Side-chain replacements in a nanobody against an ascorbate-specific EIIA protein

The target, the ascorbate-specific PTS system EIIA component from Fusobacteriales: MLEKILEGNIQIMDSVSDWKESIRITGKPLLEKNIITENYIKAMIESIEKIGFYVILRENLAMPHARPEDGTLGTGVSLLKLNEPVYYGDSKVQLIFVLATKDANSHLETLMQLMELFQDDESIEKLINSKDYDEILEIIKKY

The starting nanobody (VHH): QVQLQESGGGLVQPGGSLRLSCAASGTNVRKNNLGWYRQAPGKERELVASILPFDFTYYAESVEGRFTISRDNVKNTLYLQMNSLKPEDTAMYYCRDIRSGSWGQGTQVTVSS

Computed backbone of the complex, before any changes:
């Protein structure tokens, strides 16, 4: 269930300064819970700087991630919802999901649940327009 | 309704290769979670490989590096390229649309000298 893995890892903010800050902020709950290391955050940013904004999966949504060897200590997902978009290059992003996996085999169910959410246009629109934590929870409970 | 038809199985020597195909209808291979499962005699079906939207892939540890899952969105077809086949890969191979839970009828792969 996405609700369980996202518990305590959802943040709502008006705006952030740039895409790098959006990743640091989104990763912070996972860092505080010892699910990732500082190097994992660094690796996500460096990958984007080197390769580009491949992390944009659809309009308004990015999912930064790196490899487990870059610094995952467990499995987790965190969400930052922005009221005002941040730009990843020329693309507006209001939903940032940071994904950390301990290994690929143990997290297929979580990836499937995320992909179902990411493909549901109605749910994504509702997330973007959500006013508070409870509204976001109601949406992710469907998955 | 979802319909899945596997093909490409057969008898092959150890170290050989086969490519399995799964023609799909009633589901969209680009947008849905589809996968290949296998069932050896006397065992339960196990997930071998899956492909998710946005080109995320999963492989069972026993086949990683040897098997490659792919899809052709125009033909609405899922593929499994199996290289360096071993006797322990012998099984009935099934295509599955994970969202709907639908299964194909299977195609037999036998790896024997």
């Amino acid at each position: 269930m996405l609700e369980k893995i996202l518990e305590g890892n959802i943040q709502i903010m008006d705006s952030v300064s740039d895409w790098k800050e959006s990743i640091r902020i989104t990763g912070k709950p996972l860092l505080e819970k010892n699910i990732i290391t500082e190097n994992y955050i660094k690796a996500m940013i460096e990958s984007i700087e080197k390769i580009g904004f491949y992390v944009i999966l659809r309009e308004n949504l990015a999912m930064p991630h790196a490899r487990p060897e870059d610094g995952t200590l467990g499995t987790g997902v965190s969400l930052l919802k922005l009221n005002e978009p941040v730009y990843y290059g020329d693309s507006k992003v209001q939903l940032i999901f940071v994904l950390a996996t301990k290994d690929a085999n143990s997290h297929l169910e979580t990836l499937m649940q995320l992909m179902e959410l990411f493909q549901d246009d109605e749910s994504i629109e509702k997330l973007i327009n959500s006013k508070d934590y409870d509204e976001i929870l109601e949406i992710i409970k469907k998955y | 309704q979802v319909q899945l038809q596997e093909s490409g199985g057969g008898l092959v020597q150890p170290g050989g290769s086969l490519r399995l195909s799964c023609a799909a209808s009633g589901t969209n291979v680009r947008k849905n979670n589809l996968g290949w499962y296998r069932q050896a005699p006397g065992k339960e079906r196990e997930l071998v490989a899956s492909i998710l939207p946005f080109d995320f892939t999963y492989y069972a540890e026993s086949v990683e590096g040897r098997f490659t899952i792919s899809r052709d969105n125009v033909k609405n077809t899922l593929y499994l390229q199996m290289n360096s086949l071993k006797p322990e890969d012998t099984a009935m191979y099934y295509c599955r649309d994970i969202r709907s839970g639908s299964w194909g009828q299977g195609t037999q792969v036998t790896v024997s000298s």

The site was largely hydrophobic. The binder's CDR2 covered a helical surface formed by target L108, L111, M112, M115, F118 and Q119 and reached neighbouring loops at L57, M63, H65, A104 and N105, while CDR1 and CDR3 met M112 and Q119. Numbering is sequential along each chain, not by an antibody scheme. All structures and binding outcomes here were computed, not measured. Each mutant was compared with the parent sequence, the best design up to that point.

Mutant 1. S50->E and F56->V changed a CDR2 serine that grazed target L108 and a ring lying against target M63, H65 and M115. The pair was predicted to impair binding and was dropped. No reliable pose emerged; a charge beside leucine and the loss of the ring could each have contributed.

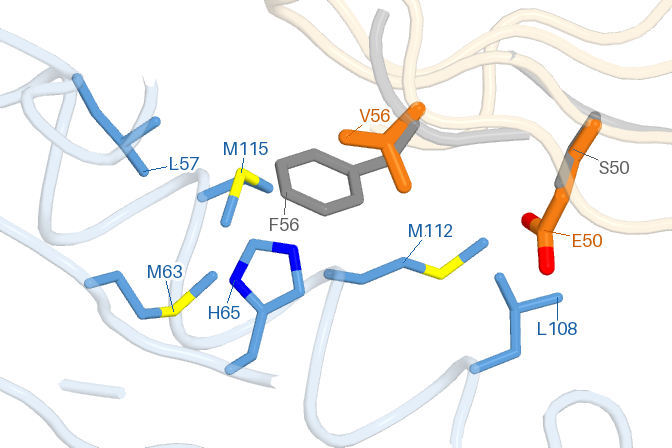
F56->V and S50->E laid onto the parent pose near target M63, H65, L108 and M115, with old side chains gray, new ones orange and target residues blue. Here and below, any dashes link polar atoms that lie close in one sampled model; a bond that most other predictions lack is treated as absent in the text.

Mutant 2. F54->Y altered a CDR2 ring touching target L57, M115, F118 and Q119, and I98->L a CDR3 contact with target M112. Predicted binding improved, and both were carried forward. Y54 kept these neighbours except Q119, and L98 stayed on M112. Both preserved a nonpolar surface, but the contacts did not explain the gain.

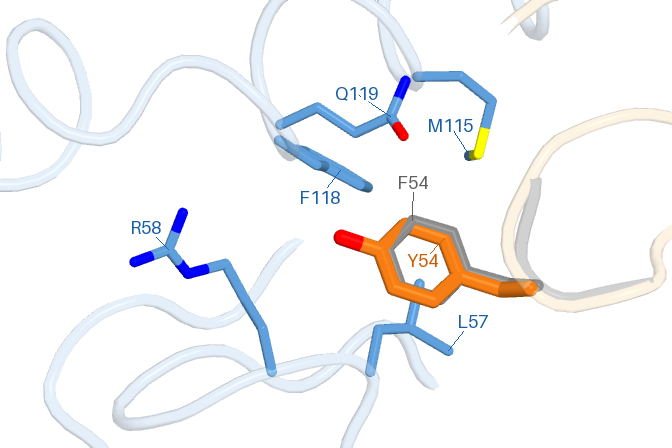
F54->Y among target L57, M115, F118 and Q119.

Mutant 3. N33->P replaced a CDR1 residue resting on target M112, and Y58->M a CDR2 ring against target A104 and L108. This mutant was predicted to improve binding and became the parent sequence. P33 retained M112, while M58 met A104 and L111. Binder L47 gained target N105 and binder L98 gained L108, although binder L52 lost M112. Proline may have steadied its loop, and flexible methionine may have fitted the nonpolar surface better.

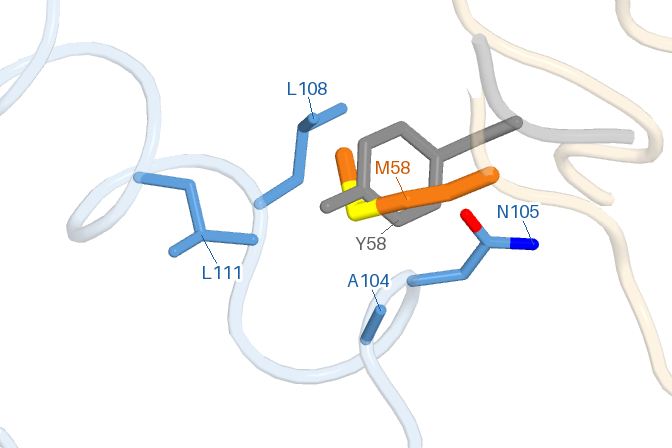
Y58->M beside target A104, N105, L108 and L111.

Mutant 4. Y59->L changed a CDR2 residue without a steady contact, and L98->N a leucine against target L108 and M112. Together they were predicted to impair binding severely and were discarded. L59 made no lasting contact either, and N98 only brushed the old partners, suggesting that an amide suited this greasy patch poorly.

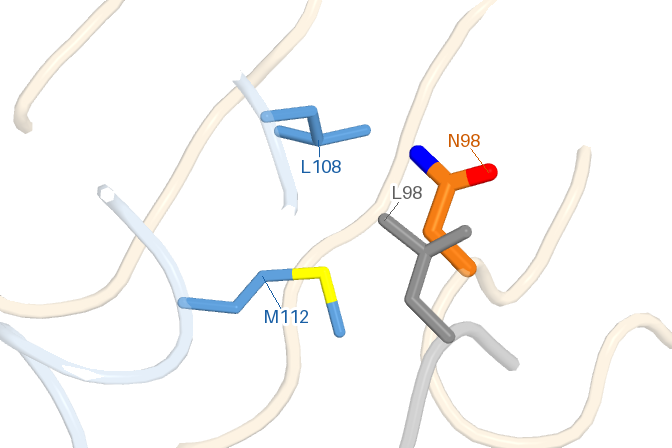
L98->N next to target L108 and M112.

Mutant 5. Y54->H replaced a tyrosine that now touched target L57, M115, F118 and Q119 and hydrogen-bonded to the F118 backbone. R99->E reversed a CDR3 charge lying loosely by target M112 and E116. A large loss of binding was predicted, so the parent stood. The mutant could not be placed with confidence; histidine offers less nonpolar surface, and glutamate may have repelled E116.

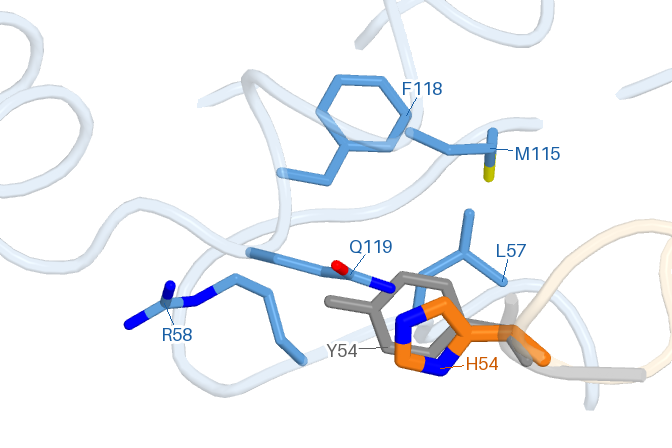
Y54->H with target L57, M115, F118 and Q119.

Mutant 6. L52->E and L98->E put acids where leucines had met target L111 and M115, and L108 and M112, respectively. Predicted binding fell sharply, and neither was kept. There was no dependable pose, plausibly because burying carboxylates against hydrocarbon and sulfur strips their water without compensation.

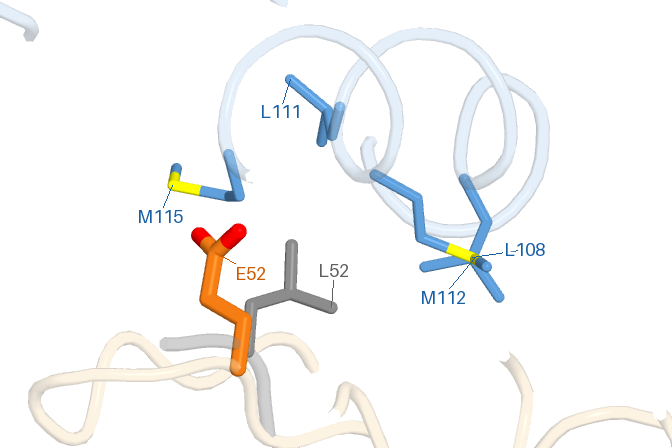
L52->E laid onto the parent pose by target L108, L111, M112 and M115.

Mutant 7. Y54->T and F56->Q removed the tyrosine bonded to target F118 and the phenylalanine against target M63, H65, L99 and M115. The combination was predicted to impair binding greatly and was rejected. The binder shifted pose: T54 met the target's own Y54 and H65 and made a backbone hydrogen bond to R67, while Q56 touched P68 and bonded to T101. The rings had probably anchored the original orientation.

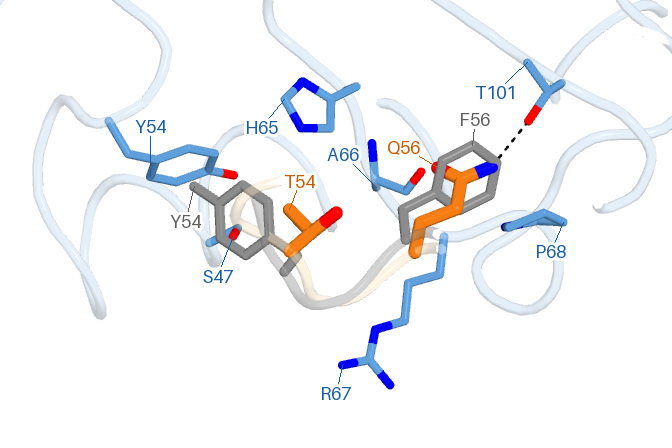
Y54->T and F56->Q near target Y54, H65, R67, P68 and T101, with the old binder laid onto the new pose.

Mutant 8. Y54->T, again removing the ring beside target M115 and F118, came with L98->R at the contact with target L108 and M112. This too was predicted to impair binding heavily and was set aside. No convincing pose was found. Threonine likely fell short of the ring's partners, and arginine brought charge to a nonpolar patch.

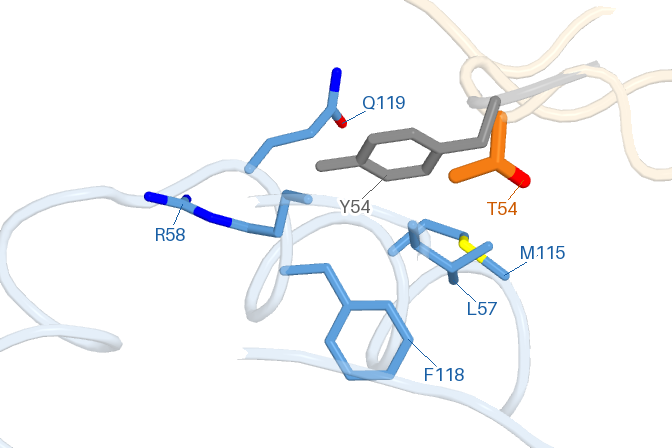
Y54->T laid onto the parent pose by target L57, M115, F118 and Q119.

Mutant 9. L52->Y enlarged a residue touching target L111 and M115, while F56->V shrank the one spanning target M63, H65, L99 and M115. The prediction was for impaired binding, leaving the parent in place. Y52 kept its partners, but V56 reached only target L57 and M63, and binder L98 lost L108. Extra bulk at 52 apparently could not make up for the missing ring.

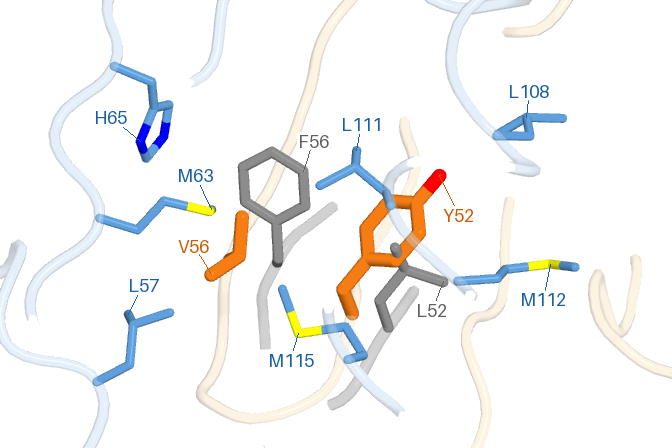
F56->V and L52->Y among target L57, M63, H65, L111 and M115.

Mutant 10. K31->Q and N32->K were both in CDR1, where K31 skimmed target Q119 and N32 had no steady partner. They were predicted to improve binding greatly and entered the parent sequence. Q31 still only skimmed Q119, and K32 made no stable contact. The contacts left this gain unexplained, though moving the charge or reshaping the loop might have mattered.

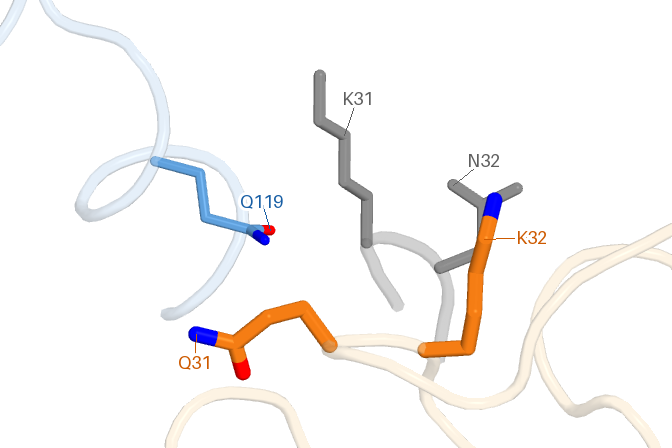
K31->Q and N32->K with target Q119.

Mutant 11. Y59->G and R99->Y changed residues that, in the new parent, made a backbone-to-backbone hydrogen bond with target A104 and a salt bridge with target E116, respectively. Binding was predicted to suffer badly, and both were dropped. In a different pose, G59 grazed A104 and L108, while Y99 lay against target L57 and R58 and bonded to the L57 backbone. Losing the charge pair or loosening the backbone could have permitted the shift.

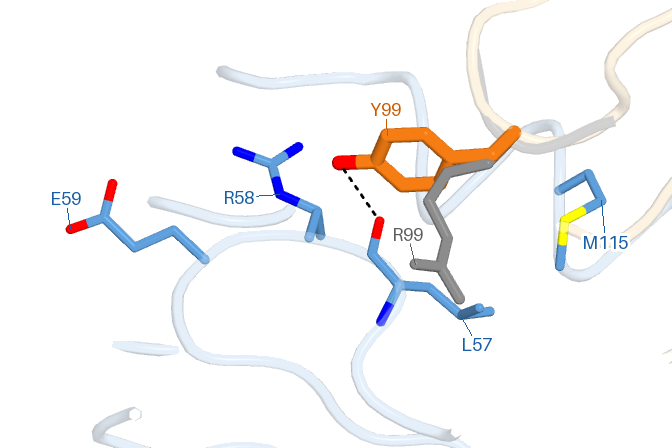
R99->Y near target L57, R58, E59 and M115, with the old binder laid onto the new pose.

Mutant 12. L98->M, at the contact with target L108 and M112, accompanied R99->Y, at the bridge to target E116. The pair was predicted to impair binding substantially and was not retained. The pose changed again, with M98 on target M115 and Y99 on target L57 and R58. Its recurrence with Y99 implicated that replacement, without isolating it.

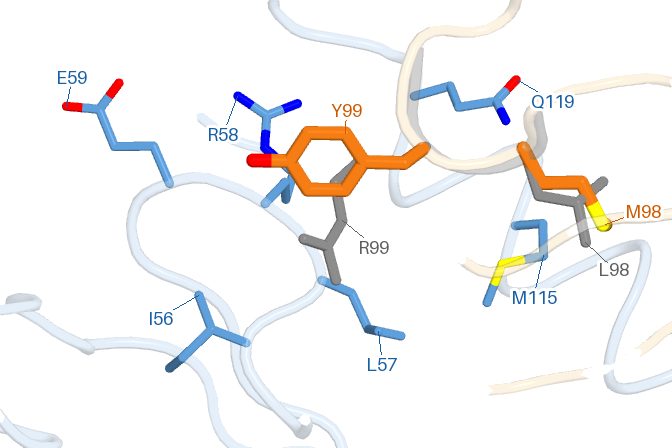
R99->Y and L98->M near target L57, R58, M115 and Q119, with the old binder laid onto the new pose.

Mutant 13. Y54->V and R99->N removed the side chains bonded to target F118 and E116. Predicted binding was much weaker, so the parent remained. The binder reoriented, V54 meeting target Y54 and making a backbone hydrogen bond to R67, and N99 bonding to target L57 and Q119. These new polar links seemingly did not repay the lost ring and salt bridge.

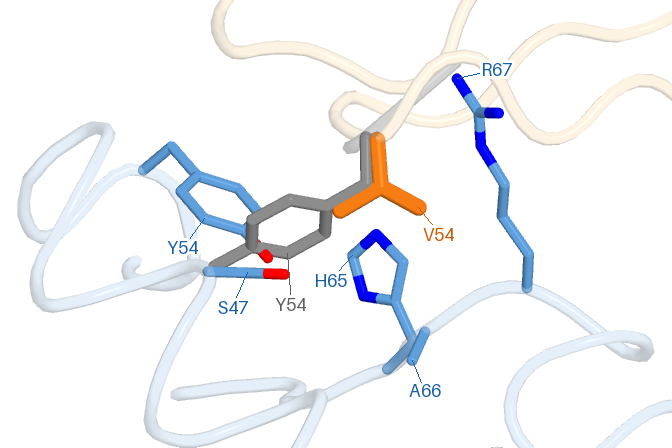
Y54->V near target Y54, H65, A66 and R67, with the old binder laid onto the new pose.

Mutant 14. Q31->N and S50->V altered marginal contacts with target Q119 and L108, respectively. They were predicted to leave binding about unchanged and were not adopted. N31 remained peripheral. V50 settled against L108, but binder L98 lost that residue, so one contact may simply have displaced another.

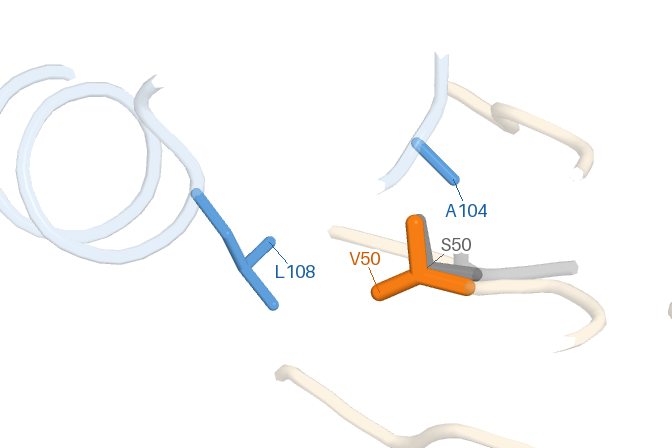
S50->V beside target A104 and L108.

Mutant 15. F56->I replaced the ring now touching target M63, H65, L99, T101 and M115, and Y59->W the residue bonded to target A104. Impaired binding was predicted, and the parent was kept. I56 held only M63, and W59 had no steady contact. A branched aliphatic group probably could not span the ring's niche.

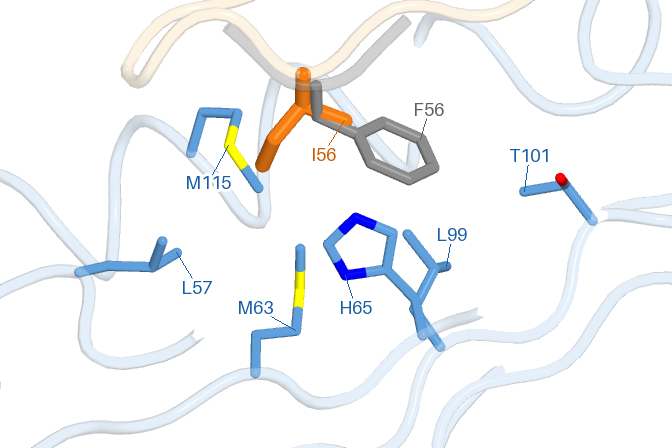
F56->I among target M63, H65, L99, T101 and M115.

Mutant 16. L52->F and F56->L swapped the leucine on target L111 and M115 with the ring by target M63 and H65. The exchange was predicted to impair binding markedly and was discarded. F52 added target L108 and M112, and binder L47 gained L108, but L56 kept only M63 and H65, and binder Y54 lost F118. Where the ring sat seemed to matter more than overall hydrophobicity.

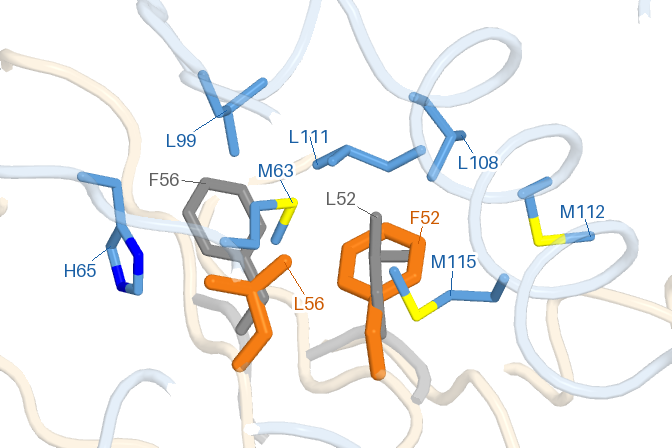
F56->L and L52->F among target M63, H65, L108, L111, M112 and M115.

Mutant 17. Y54->M and R99->H again changed the partners of target F118 and E116. Predicted binding dropped steeply, and neither was kept. M54 touched target L57, R58, F118 and Q119 but lost M115 and the hydrogen bond, while H99 merely brushed M112. Binder Q31 gained a hydrogen bond to Q119, and binder F56 lost T101. Methionine's lack of a hydroxyl and histidine's shorter, mostly neutral side chain could both have been costly.

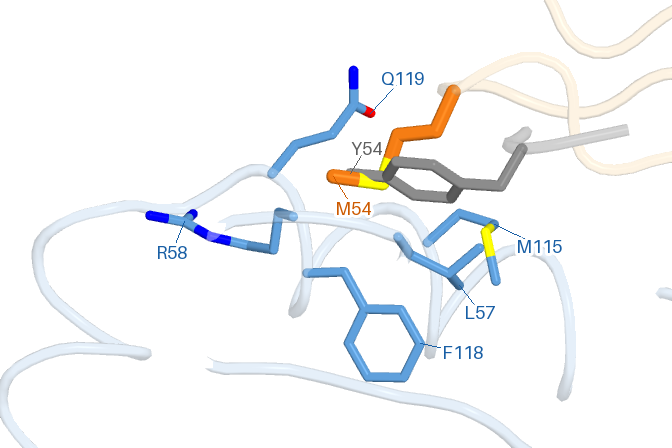
Y54->M among target L57, R58, M115, F118 and Q119.

The best design was mutant 10, carrying K31->Q, N32->K, N33->P, F54->Y, Y58->M and I98->L. It had a confidently modelled interface and was predicted to bind far better than the start.

Its sequence: QVQLQESGGGLVQPGGSLRLSCAASGTNVRQKPLGWYRQAPGKERELVASILPYDFTMYAESVEGRFTISRDNVKNTLYLQMNSLKPEDTAMYYCRDLRSGSWGQGTQVTVSS

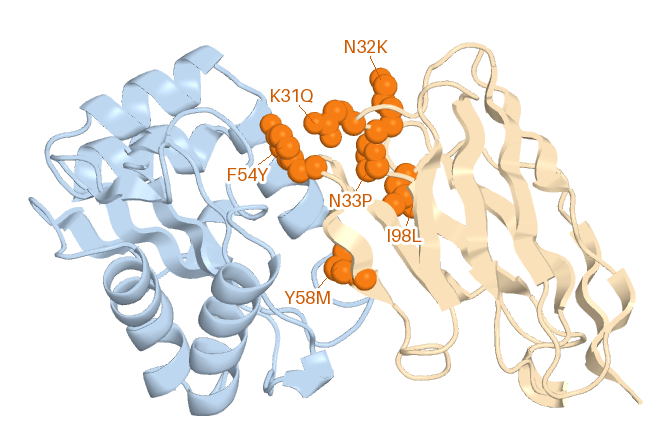
The final complex, with the target pale blue, the binder pale orange and side chains that differ from the start as orange spheres.

Because replacements came in pairs, individual preferences remained inferences. The predictions favored aromatic anchors in CDR2: tyrosine at 54, against target L57, M115, F118 and Q119 and bonded to the F118 backbone, and phenylalanine at 56, spanning target M63, H65, L99, T101 and M115. Around them they favored nonpolar side chains, with binder P33, L52, P53, M58 and L98 covering the target helix from L108 to Q119. At the rim they favored binder R99 paired with target E116, binder Y59 and framework L47 by target A104, and Q31 with K32 in CDR1. Framework E64 lay near the like-charged target E69, a possible liability left untested. The predictions disfavored mutants with smaller residues at 54 or 56, rings at 52, charged or polar groups on the hydrophobic patch, or no arginine at 99.